The surface in question is a mixed one. Strands offer a greasy patch of leucine, isoleucine and valine, with several glutamates set around it, while a glycine-containing loop, a few lysines and the end of a helix fill in the edges. It belongs to a glyoxalase/fosfomycin resistance/dioxygenase domain-containing protein from Bacillaceae, and the sequence shown may be one domain of it. The binder is an antibody Fv, with a heavy chain (H:) and a light chain (L:). The structures and binding effects described here are all computed; none has been measured.

Target sequence: MRFHHLGLEVFSIDDSLSFYCGYLQFELEQVLLLGGEKIYFLTNGGLRLELVESKEAPNMHICFEVKEFPANLPADKEYHSYENGWESCFFNNGEGQLIELLKRN

Starting binder sequence: VH: EVQLVESGGGLVQPGGSLRLSCAASGFTISNYQINWVRQAPGKGLEWVSYIRSRSNSGYYADSVKGRFTISRDNAKNSLYLQMNSLRAEDTAVYYCARASSLPDSEDAGTALEYWGQGTLVTVSS VL: DIVMTQSPLSLPVTPGEPASISCRSSQSLLTIVGITYFDWYLQKPGQSPQLLIYLVSKRASGVPDRFSGSGSGTDFTLKISRVEAEDVGVYYCMQDYTDITFGQGTRLEIK

A model of the two together, with the target as the first chain:
């Protein structure tokens, strides 16, 4: 299990891209369309950010890459599969923190 | 094959409520952002709402915010639009539409590639 | 909200002639990452809308090559090199950078 990214829901994707890329000198790593959502991966010094637009109550999540999903995930878990072969599972860790497990095949 | 079929339209009085359904087939609805788009008779397209693929968050145009609620039922592979406090200006054909999902080798767009046939809502005394 | 303004609103054309439709956004759609989420849709009489052009200039599957899109920033253009009878309908531009907003539509008719 390895760290993959810090997910940031942002109110304005344009303002956030200007801030991280223009001001903090992050570089665009990749733009993906996952389930119809625009996903912006930015990198700086080994840190990977995932930016996704959210117009209400923006949230954050921490994503870890896994080879297989664990069997005993919390009851609020939600699985997703994408056409690029990626699979995700989102759940809360009981401390109000949103966790994603990402399985890339 | 990807298909979207809207239902639940009809005649309703101002101030009334109606629930629209969008049945999806050929894909798993929880994996995609799905939109409601409406078209008043003789008028243009207006975006109404979408629900995110990676959360249950719904977003709304200002004209419907606080009155409409988007939701999905993953077990039924269906999307819903609960419309409350309906007004004459809500009279329209309501479409559900799914964005494209092709793997991104070219910075693929979020274009609305799949549309249902629409369902008519008429708000009239 | 980003307002999308189409011109003309009504476009009568003679079959076989070229046609051009303009769309202007109220703010630049040019991003720091170089992606412009701008589409064209066609709604033929009695039908649901259909995707025509995405990402400014890319034709959707099955769209004839007589359709082409271009533009950047705030100014976008759809061109039809030779109008055919099946091209009749209402054309909508759309942006999806921050919100989804449509232009008011351009009605293309055979005269």
């Amino acid at each position: 299990m390895r760290f993959h990214h810090l997910g940031l829901e942002v109110f304005s994707i344009d303002d956030s891209l200007s801030f991280y890329c223009g001001y903090l000198q992050f570089e665009l790593e990749q733009v993906l369309l996952l389930g119809g959502e625009k996903i912006y991966f930015l990198t700086n010094g080994g840190l990977r950010l995932e930016l996704v637009e959210s117009k209400e109550a923006p949230n954050m999540h921490i994503c870890f890459e896994v080879k297989e999903f664990p069997a005993n995930l919390p009851a609020d878990k939600e699985y997703h599969s994408y056409e690029n072969g990626w699979e995700s599972c989102f759940f809360n860790n009981g401390e109000g923190q949103l966790i994603e497990l990402l399985k890339r095949n | 094959e990807v298909q979207l079929v809207e239902s639940g339209g009809g005649l309703v009085q101002p101030g009334g409520s109606l629930r629209l359904s969008c049945a999806a087939s050929g894909f798993t609805i929880s994996n995609y952002q799905i939109n409601w788009v409406r078209q008043a008779p003789g008028k243009g397209l207006e975006w109404v709402s979408y629900i995110r693929s990676r959360s249950n968050s719904g977003y709304y145009a200002d004209s419907v915010k606080g009155r409409f609620t988007i939701s999905r039922d993953n077990a039924k592979n269906s999307l819903y639009l609960q419309m409350n406090s309906l007004r004459a200006e809500d009279t329209a054909v309501y479409y559900c539409a799914r964005a494209s999902s092709l793997p991104d080798s070219e910075d693929a767009g979020t274009a609305l590639e799949y549309w249902g046939q629409g369902t008519l809502v008429t708000v009239s005394s | 909200d980003i307002v999308m303004t189409q011109s003309p609103l009504s476009l009568p054309v003679t079959p076989g002639e070229p046609a051009s439709i303009s769309c202007r956004s109220s703010q630049s759609l040019l991003t720091i990452v170089g992606i412009t989420y701008f589409d064209w849709y066609l709604q033929k009489p009695g039908q649901s809308p259909q995707l025509l052009i995405y990402l400014v200039s890319k034709r959707a599957s099955g769209v004839p090559d007589r359709f082409s899109g271009s533009g950047s920033g705030t100014d976008f253009t759809l061109k039809i090199s030779r109008v055919e009878a099946e091209d009749v309908g209402v054309y909508y531009c759309m942006q999806d950078y921050t919100d989804i907003t449509f232009g008011q539509g351009t009605r293309l008719e055979i005269k």

Residues are numbered sequentially along each chain, not by an antibody scheme. In the starting model, H:Arg52 and H:Arg54 in CDR-H2 reach target glutamates, CDR-H3 lies over the loop and strands, and the light chain meets Asp14, Leu17, Val31 and Lys38. This design is the first parent.

### Variant 1

H:Asp104 sits in CDR-H3, near the greasy strand. What happens if the substitution H:D104V trades its charge for a small hydrophobic side chain?

Prediction: affinity is essentially unchanged, and the parent stays. H:Asp104 makes only faint contact with target Val31 and Leu32, and H:Val104 makes no steady contact at all. With so little at stake before or after, the side chain probably contributes little here.

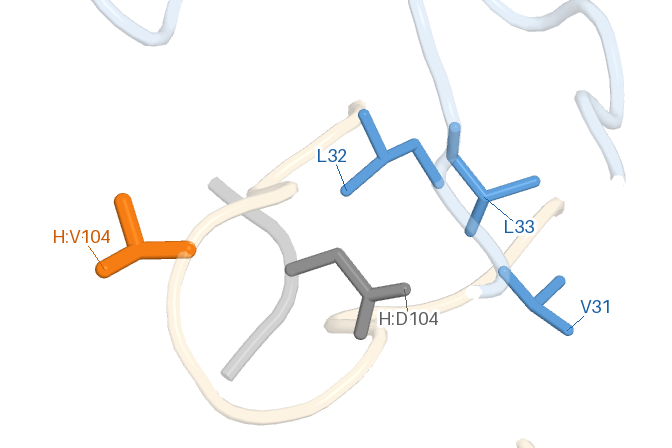
H:D104V near target Val31, Leu32 and Leu33, with the old side chain in gray, the new one in orange and the target's residues in blue. These views use one predicted model apiece and draw its polar contacts as dashes; a bond that most other predictions lack is treated as absent in the text.

### Variant 2

Three substitutions arrive together: H:R54M in CDR-H2, and L:Y97F and L:T98D in CDR-L3. Can an uncharged side chain stand in for the arginine while the light chain changes too?

Prediction: the combination is strongly damaging, and the parent stays. In the parent, H:Arg54 forms salt bridges with target Glu50 and Glu100 and lies against Glu37, Tyr82 and Phe90. L:Tyr97 hydrogen-bonds to Asp14, and L:Thr98 has faint contacts with Glu53 and Lys55. The model gives no reliable placement for any of the three replacements, so their new contacts can't be read. Losing a positive charge among acids may contribute, but the trio can't be separated.

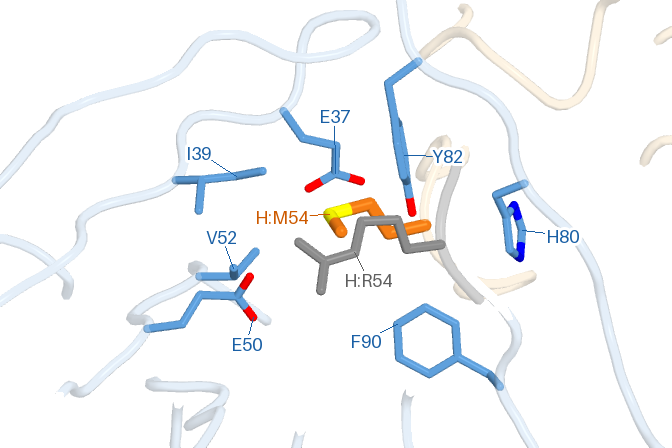
H:R54M near target Glu37, Glu50, Glu100's neighbor Phe90, and Tyr82.

### Variant 3

Now charge is redistributed at the edge of the interface: H:R52N and H:Y59E in CDR-H2, with L:D99Q in CDR-L3. Does the parent need its original charges here?

Prediction: this set is tolerated, with no real change in affinity, and the parent stays. H:Arg52 loses its salt bridges with target Glu9 and Glu37, though H:Asn52 still lies against Glu37. H:Glu59 keeps a hydrogen bond to Ser54 but sits near Glu56, an acid beside an acid. L:Gln99 gives up a salt bridge with Lys55 and keeps contact with it. Elsewhere H:Arg54 gains a salt bridge with Glu37 and H:Lys65 one with Glu56, which may offset the losses.

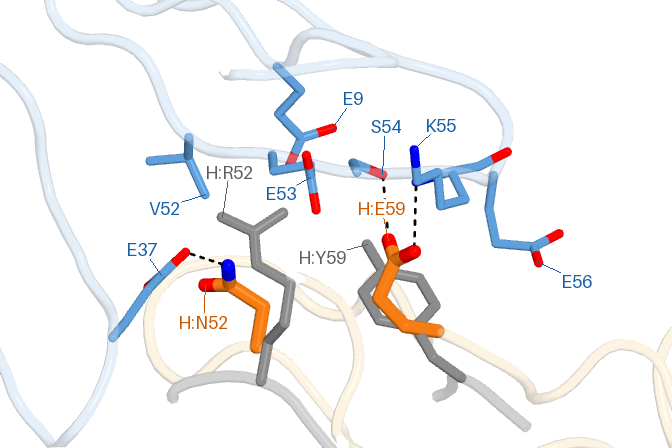
H:Y59E and H:R52N near target Glu9, Glu37, Ser54, Lys55 and Glu56.

### Variant 4

Two CDR-H3 positions change: H:A99S adds a small polar group, and H:D104E lengthens an acid. Is extra reach at position 104 useful?

Prediction: the variant matches the parent in silico, and the parent stays. H:Ser99 has the same faint contact with target Gly36 that H:Ala99 has. H:Glu104 does find new partners, a hydrogen bond to Gln30 and contact with Leu32, yet the prediction doesn't move. The contacts alone don't say why the gain counts for so little.

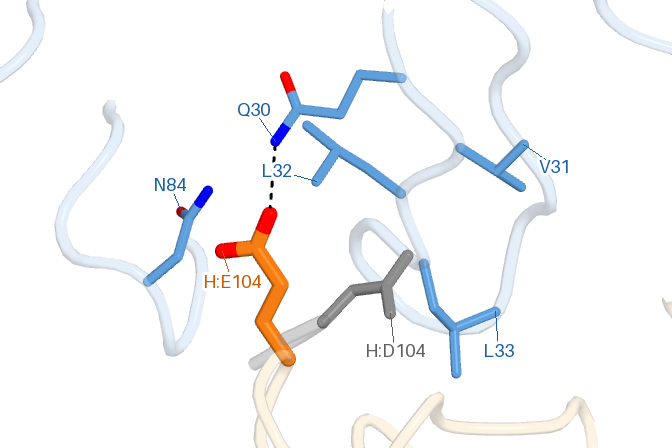
H:D104E near target Gln30, Val31, Leu32, Leu33 and Asn84.

### Variant 5

H:S55T adds a methyl group in CDR-H2, while H:P103Y places a large aromatic ring in CDR-H3. Does the bulk find a home?

Prediction: affinity is higher, and both substitutions carry forward into a new parent. H:Pro103 already lies against target Glu83 and Asn84, and H:Tyr103 does the same. H:Thr55 gains a faint contact with Glu9 where H:Ser55 has none. The tyrosine's larger surface may help, but the contact lists barely differ and the pair is untested separately.

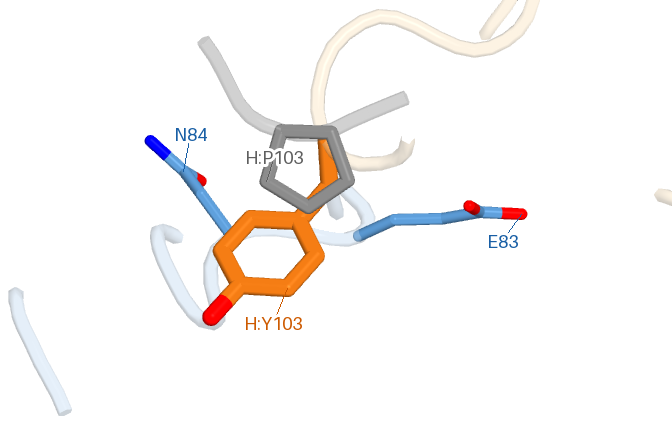
H:P103Y near target Glu83 and Asn84.

### Variant 6

H:S53A strips a hydroxyl from CDR-H2, and H:L102F swaps one hydrophobic side chain for an aromatic one in CDR-H3. Is either original side chain essential?

Prediction: together they leave affinity about where it is, so the parent stays. The hydrogen bond from H:Ser53 to target Glu37 comes from its backbone, and H:Ala53 also bonds through its backbone, now to His80. That may be why losing the hydroxyl costs little. H:Leu102 only grazes Leu33, and H:Phe102 has no steady contact.

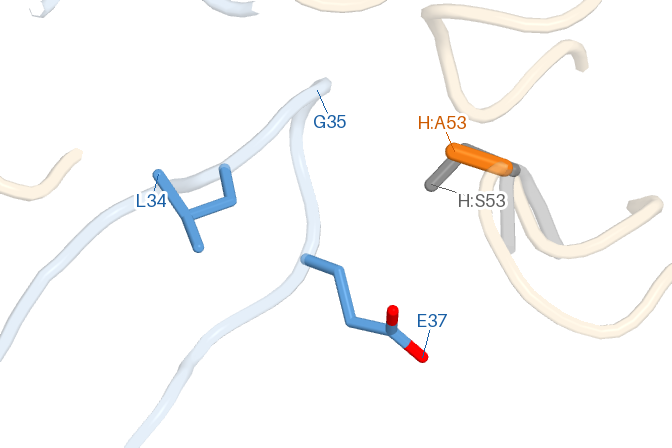
H:S53A near target Leu34, Gly35 and Glu37.

### Variant 7

H:T55Q extends a polar side chain in CDR-H2, H:L102F returns in CDR-H3, and L:I32Y puts an aromatic ring with a hydroxyl in CDR-L1. Does this larger trio fit?

Prediction: the variant outperforms the parent in silico, and all three substitutions carry forward. H:Gln55 has faint contacts with target Glu9, Asn59, His61, Phe90 and Leu98, where H:Thr55 reaches only Glu9. H:Phe102 has the same slight contact with Leu33 as the leucine. L:Tyr32 keeps the backbone hydrogen bond to Asp14 and the contacts with Leu17 and Ser18. Greater reach at H:55 and L:32 may help, though credit can't be divided.

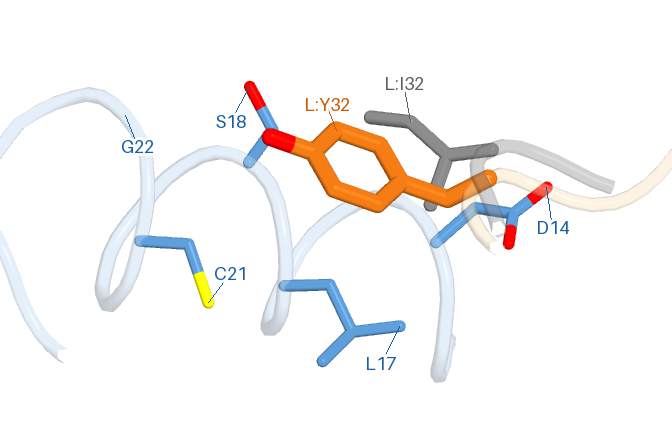
L:I32Y near target Asp14, Leu17, Ser18, Cys21 and Gly22.

### Variant 8

Three more changes come at once: H:N56G and H:S57R in CDR-H2, and H:S101D in CDR-H3. One adds a positive charge, another a negative one. How do they balance out on a surface with so many acids?

Prediction: the set is advantageous, and all three substitutions join the parent. H:Ser57 has no steady contact, whereas H:Arg57 forms a salt bridge with target Glu9 and hydrogen bonds to Ser54 and the backbone of Glu56. H:Gly56 makes slight contact with Glu78. H:Asp101 lies near Glu83, an unfavorable pairing of charges on its face. The new arginine's match with an acid is the likeliest benefit, but no variant isolates it.

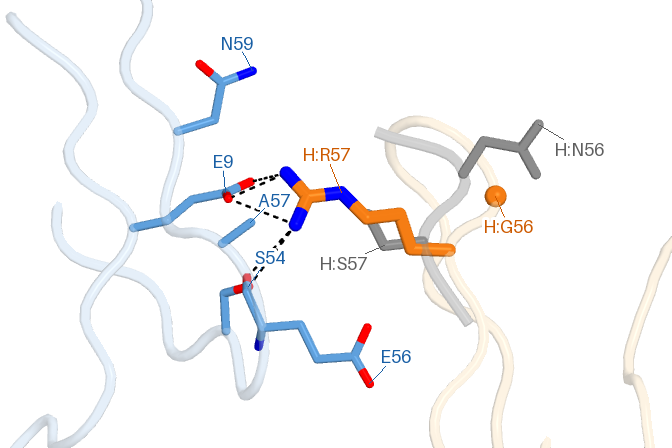
H:S57R and H:N56G near target Glu9, Ser54, Glu56, Ala57 and Asn59.

### Variant 9

A single substitution in CDR-L1, L:Y37R, replaces an aromatic ring with a long, positively charged side chain. Can arginine take over this spot?

Prediction: the change is severely damaging, and the parent stays. L:Tyr37 lies against target Lys38 and hydrogen-bonds to Tyr40. The model finds no dependable position for L:Arg37, so its contacts are unknown. A plausible reason is charge: arginine and Lys38 are both positive and would repel each other.

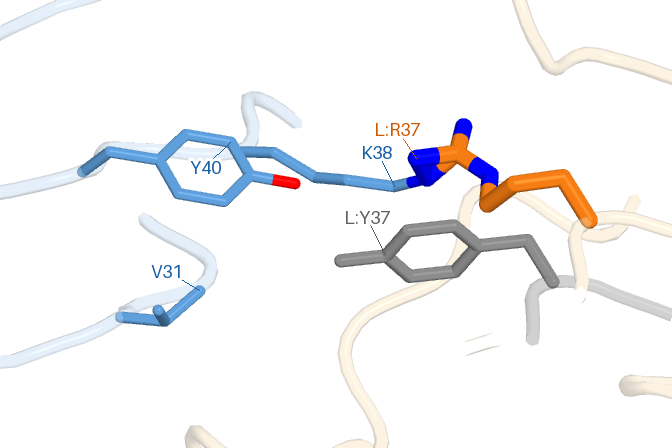
L:Y37R near target Val31, Lys38 and Tyr40.

### Variant 10

H:R52N is tried again, now with H:Y103N in CDR-H3 and L:Y37F in CDR-L1. Does the interface survive the loss of a charge, a ring and a hydroxyl?

Prediction: binding is neither boosted nor diminished to any meaningful degree, and the parent stays. H:Asn52 keeps only slight contact with target Glu37. H:Asn103 lies against Leu32 and Leu33 and hydrogen-bonds to the backbone of Leu33. L:Phe37 loses the bond to Tyr40 but still covers Lys38, suggesting that the ring matters more than the hydroxyl. New contacts elsewhere, including a salt bridge from H:Arg98 to Glu83, may also compensate.

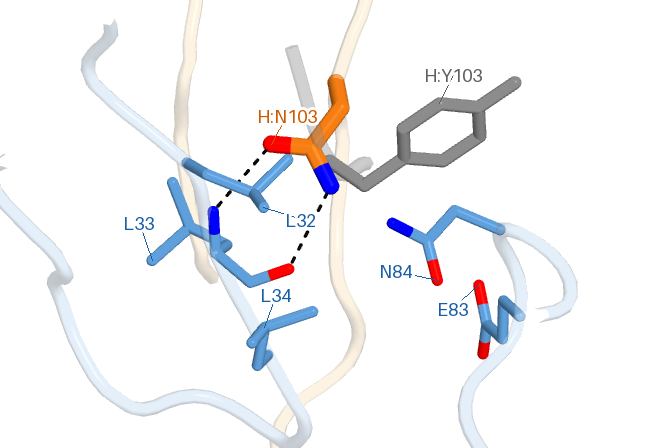
H:Y103N near target Leu32, Leu33, Leu34, Glu83 and Asn84.

### Variant 11

This time H:R52D reverses a charge in CDR-H2, H:Y103H alters CDR-H3, and L:Y32G removes a whole side chain from CDR-L1. Is the parent as forgiving as before?

Prediction: affinity falls sharply, and the parent stays. H:Arg52 has salt bridges with target Glu9 and Glu37; H:Asp52 faces the same two acids with a negative charge, so repulsion is a likely contributor. H:His103 keeps only a slight contact with Leu33. L:Gly32 retains the backbone hydrogen bond to Asp14 but loses the tyrosine's contacts with Leu17, Ser18 and Cys21. The three effects remain entangled.

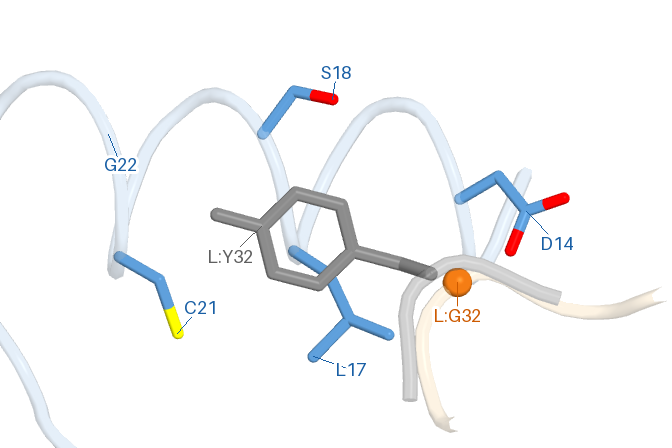
L:Y32G near target Asp14, Leu17, Ser18, Cys21 and Gly22.

### Variant 12

H:Y50R in CDR-H2 swaps a ring for a charge, and H:S100G in CDR-H3 removes a small polar side chain. Does either matter at the margin of the interface?

Prediction: the variant underperforms the parent in silico, so the parent stays. H:Tyr50 has only a slight contact with target Lys55, and H:Arg50 has none that lasts. H:Ser100 grazes Glu83, while H:Gly100 grazes Leu33. These small shifts don't explain the drop, and H:Gln55 even gains contact with Leu98.

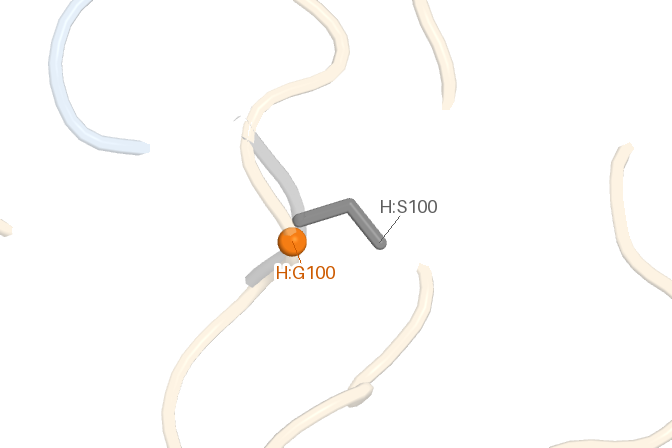
H:S100G, with no target residue close enough to be drawn.

### Variant 13

Position 99 in CDR-H3 is revisited alone, as H:A99Y. Does a big aromatic side chain suit a place where alanine scarcely meets the target?

Prediction: the lone substitution is advantageous and carries forward. H:Ala99 has only a faint contact with target Gly36, while H:Tyr99 lies firmly against Gly35 and Gly36. Glycines have no side chains of their own, so there may be room for a broad ring to cover them. H:Asn31 also gains a backbone-to-backbone hydrogen bond with Gly35, although H:Ser53 loses its bond to His80.

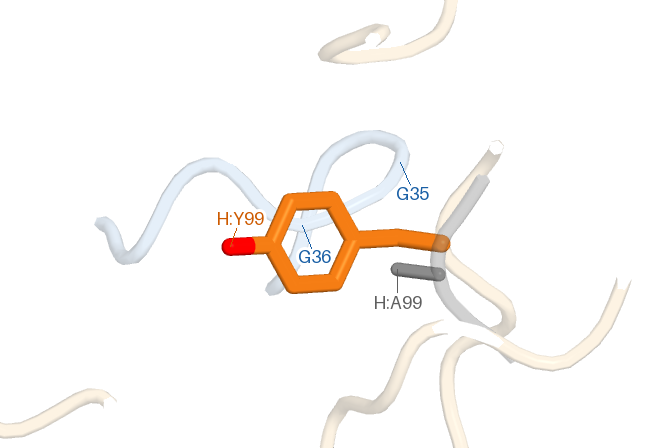
H:A99Y near target Gly35 and Gly36.

### Variant 14

H:R54Y in CDR-H2 and H:T110Y in CDR-H3 bring in two more tyrosines. Can aromatic surface replace the arginine's charge?

Prediction: affinity is lower, and the parent stays. H:Tyr54 keeps much of what H:Arg54 has, including contact with target Leu34, Ile39 and Phe90 and a hydrogen bond to Tyr82. What disappears is the pair of salt bridges with Glu50 and Glu100, a likely cost. H:Tyr110 gains contact and a hydrogen bond with Lys38, but L:Asp96 loses its salt bridge with that lysine, so the blame may be shared.

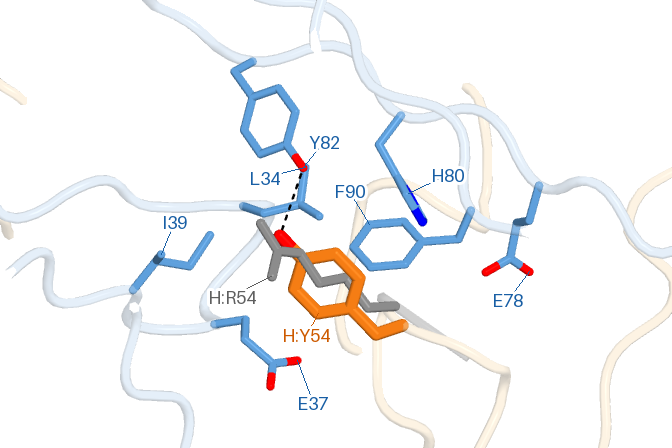
H:R54Y near target Leu34, Glu37, Ile39, His80, Tyr82 and Phe90.

### Variant 15

H:Q33N shortens a polar side chain in CDR-H1, and H:A108V enlarges a hydrophobic one in CDR-H3. Do these modest adjustments change anything?

Prediction: the pair is predicted to boost binding, and both substitutions carry forward. H:Asn33 keeps the backbone-to-backbone hydrogen bond with target Gly35 and gains one to Glu37. H:Val108 reaches Val31 as well as Leu33, a sensible match of hydrophobic with hydrophobic. Some bonds from H:Ser53 and H:Arg54 are lost, so the gain is a net one, and it can't be assigned to either change.

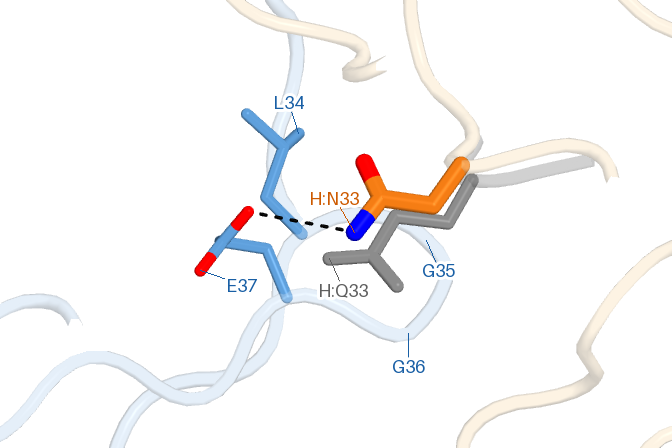
H:Q33N near target Leu34, Gly35, Gly36 and Glu37.

### The final design

This last parent is the overall best, with predicted affinity far higher than that of the starting design. It carries H:Q33N, H:S55Q, H:N56G, H:S57R, H:A99Y, H:S101D, H:L102F, H:P103Y, H:A108V and L:I32Y.

Final binder sequence: VH: EVQLVESGGGLVQPGGSLRLSCAASGFTISNYNINWVRQAPGKGLEWVSYIRSRQGRGYYADSVKGRFTISRDNAKNSLYLQMNSLRAEDTAVYYCARYSDFYDSEDVGTALEYWGQGTLVTVSS VL: DIVMTQSPLSLPVTPGEPASISCRSSQSLLTYVGITYFDWYLQKPGQSPQLLIYLVSKRASGVPDRFSGSGSGTDFTLKISRVEAEDVGVYYCMQDYTDITFGQGTRLEIK

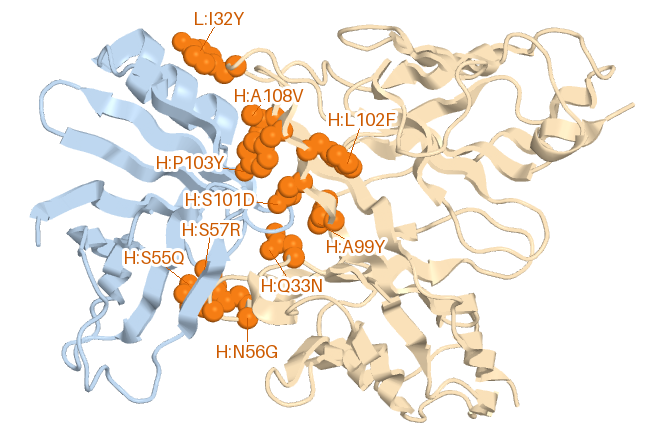
The whole final complex, with the target in pale blue, the binder in pale orange and the side chains that differ from the start as orange spheres.

### What this target wants from a binder

The predictions favor positive charge from CDR-H2 against the target's acids. Arginine at H:54 looks most valuable: both variants that replace it are predicted to do worse, though each carries other changes. Arginine at H:57 arrives in a favorable set and meets Glu9. At H:52, asparagine is tolerated twice in mixed variants, so arginine seems optional there, but aspartate appears in a sharply damaging set and is best avoided.

CDR-H3 calls for broad side chains over the glycine loop and hydrophobic ones over the strand. Tyrosine at H:99 is the clearest lesson, because it is tested alone. Tyrosine at H:103 and valine at H:108 come in favorable pairs, but asparagine at H:103 is also tolerated in company. H:104 seems to matter little.

On the light chain, L:37 should stay aromatic: phenylalanine is tolerated in a mixed variant, while arginine, tested alone beside Lys38, is strongly damaging. Tyrosine at L:32 suits the helix end around Leu17 and Ser18, and glycine there is a risk, though neither change is isolated. Above all, the predictions caution against placing a charge beside its like, even though H:Asp101 near Glu83 shows that a favorable set can include one. In the final model that aspartate also hydrogen-bonds to the backbone of Gly35 and Gly36.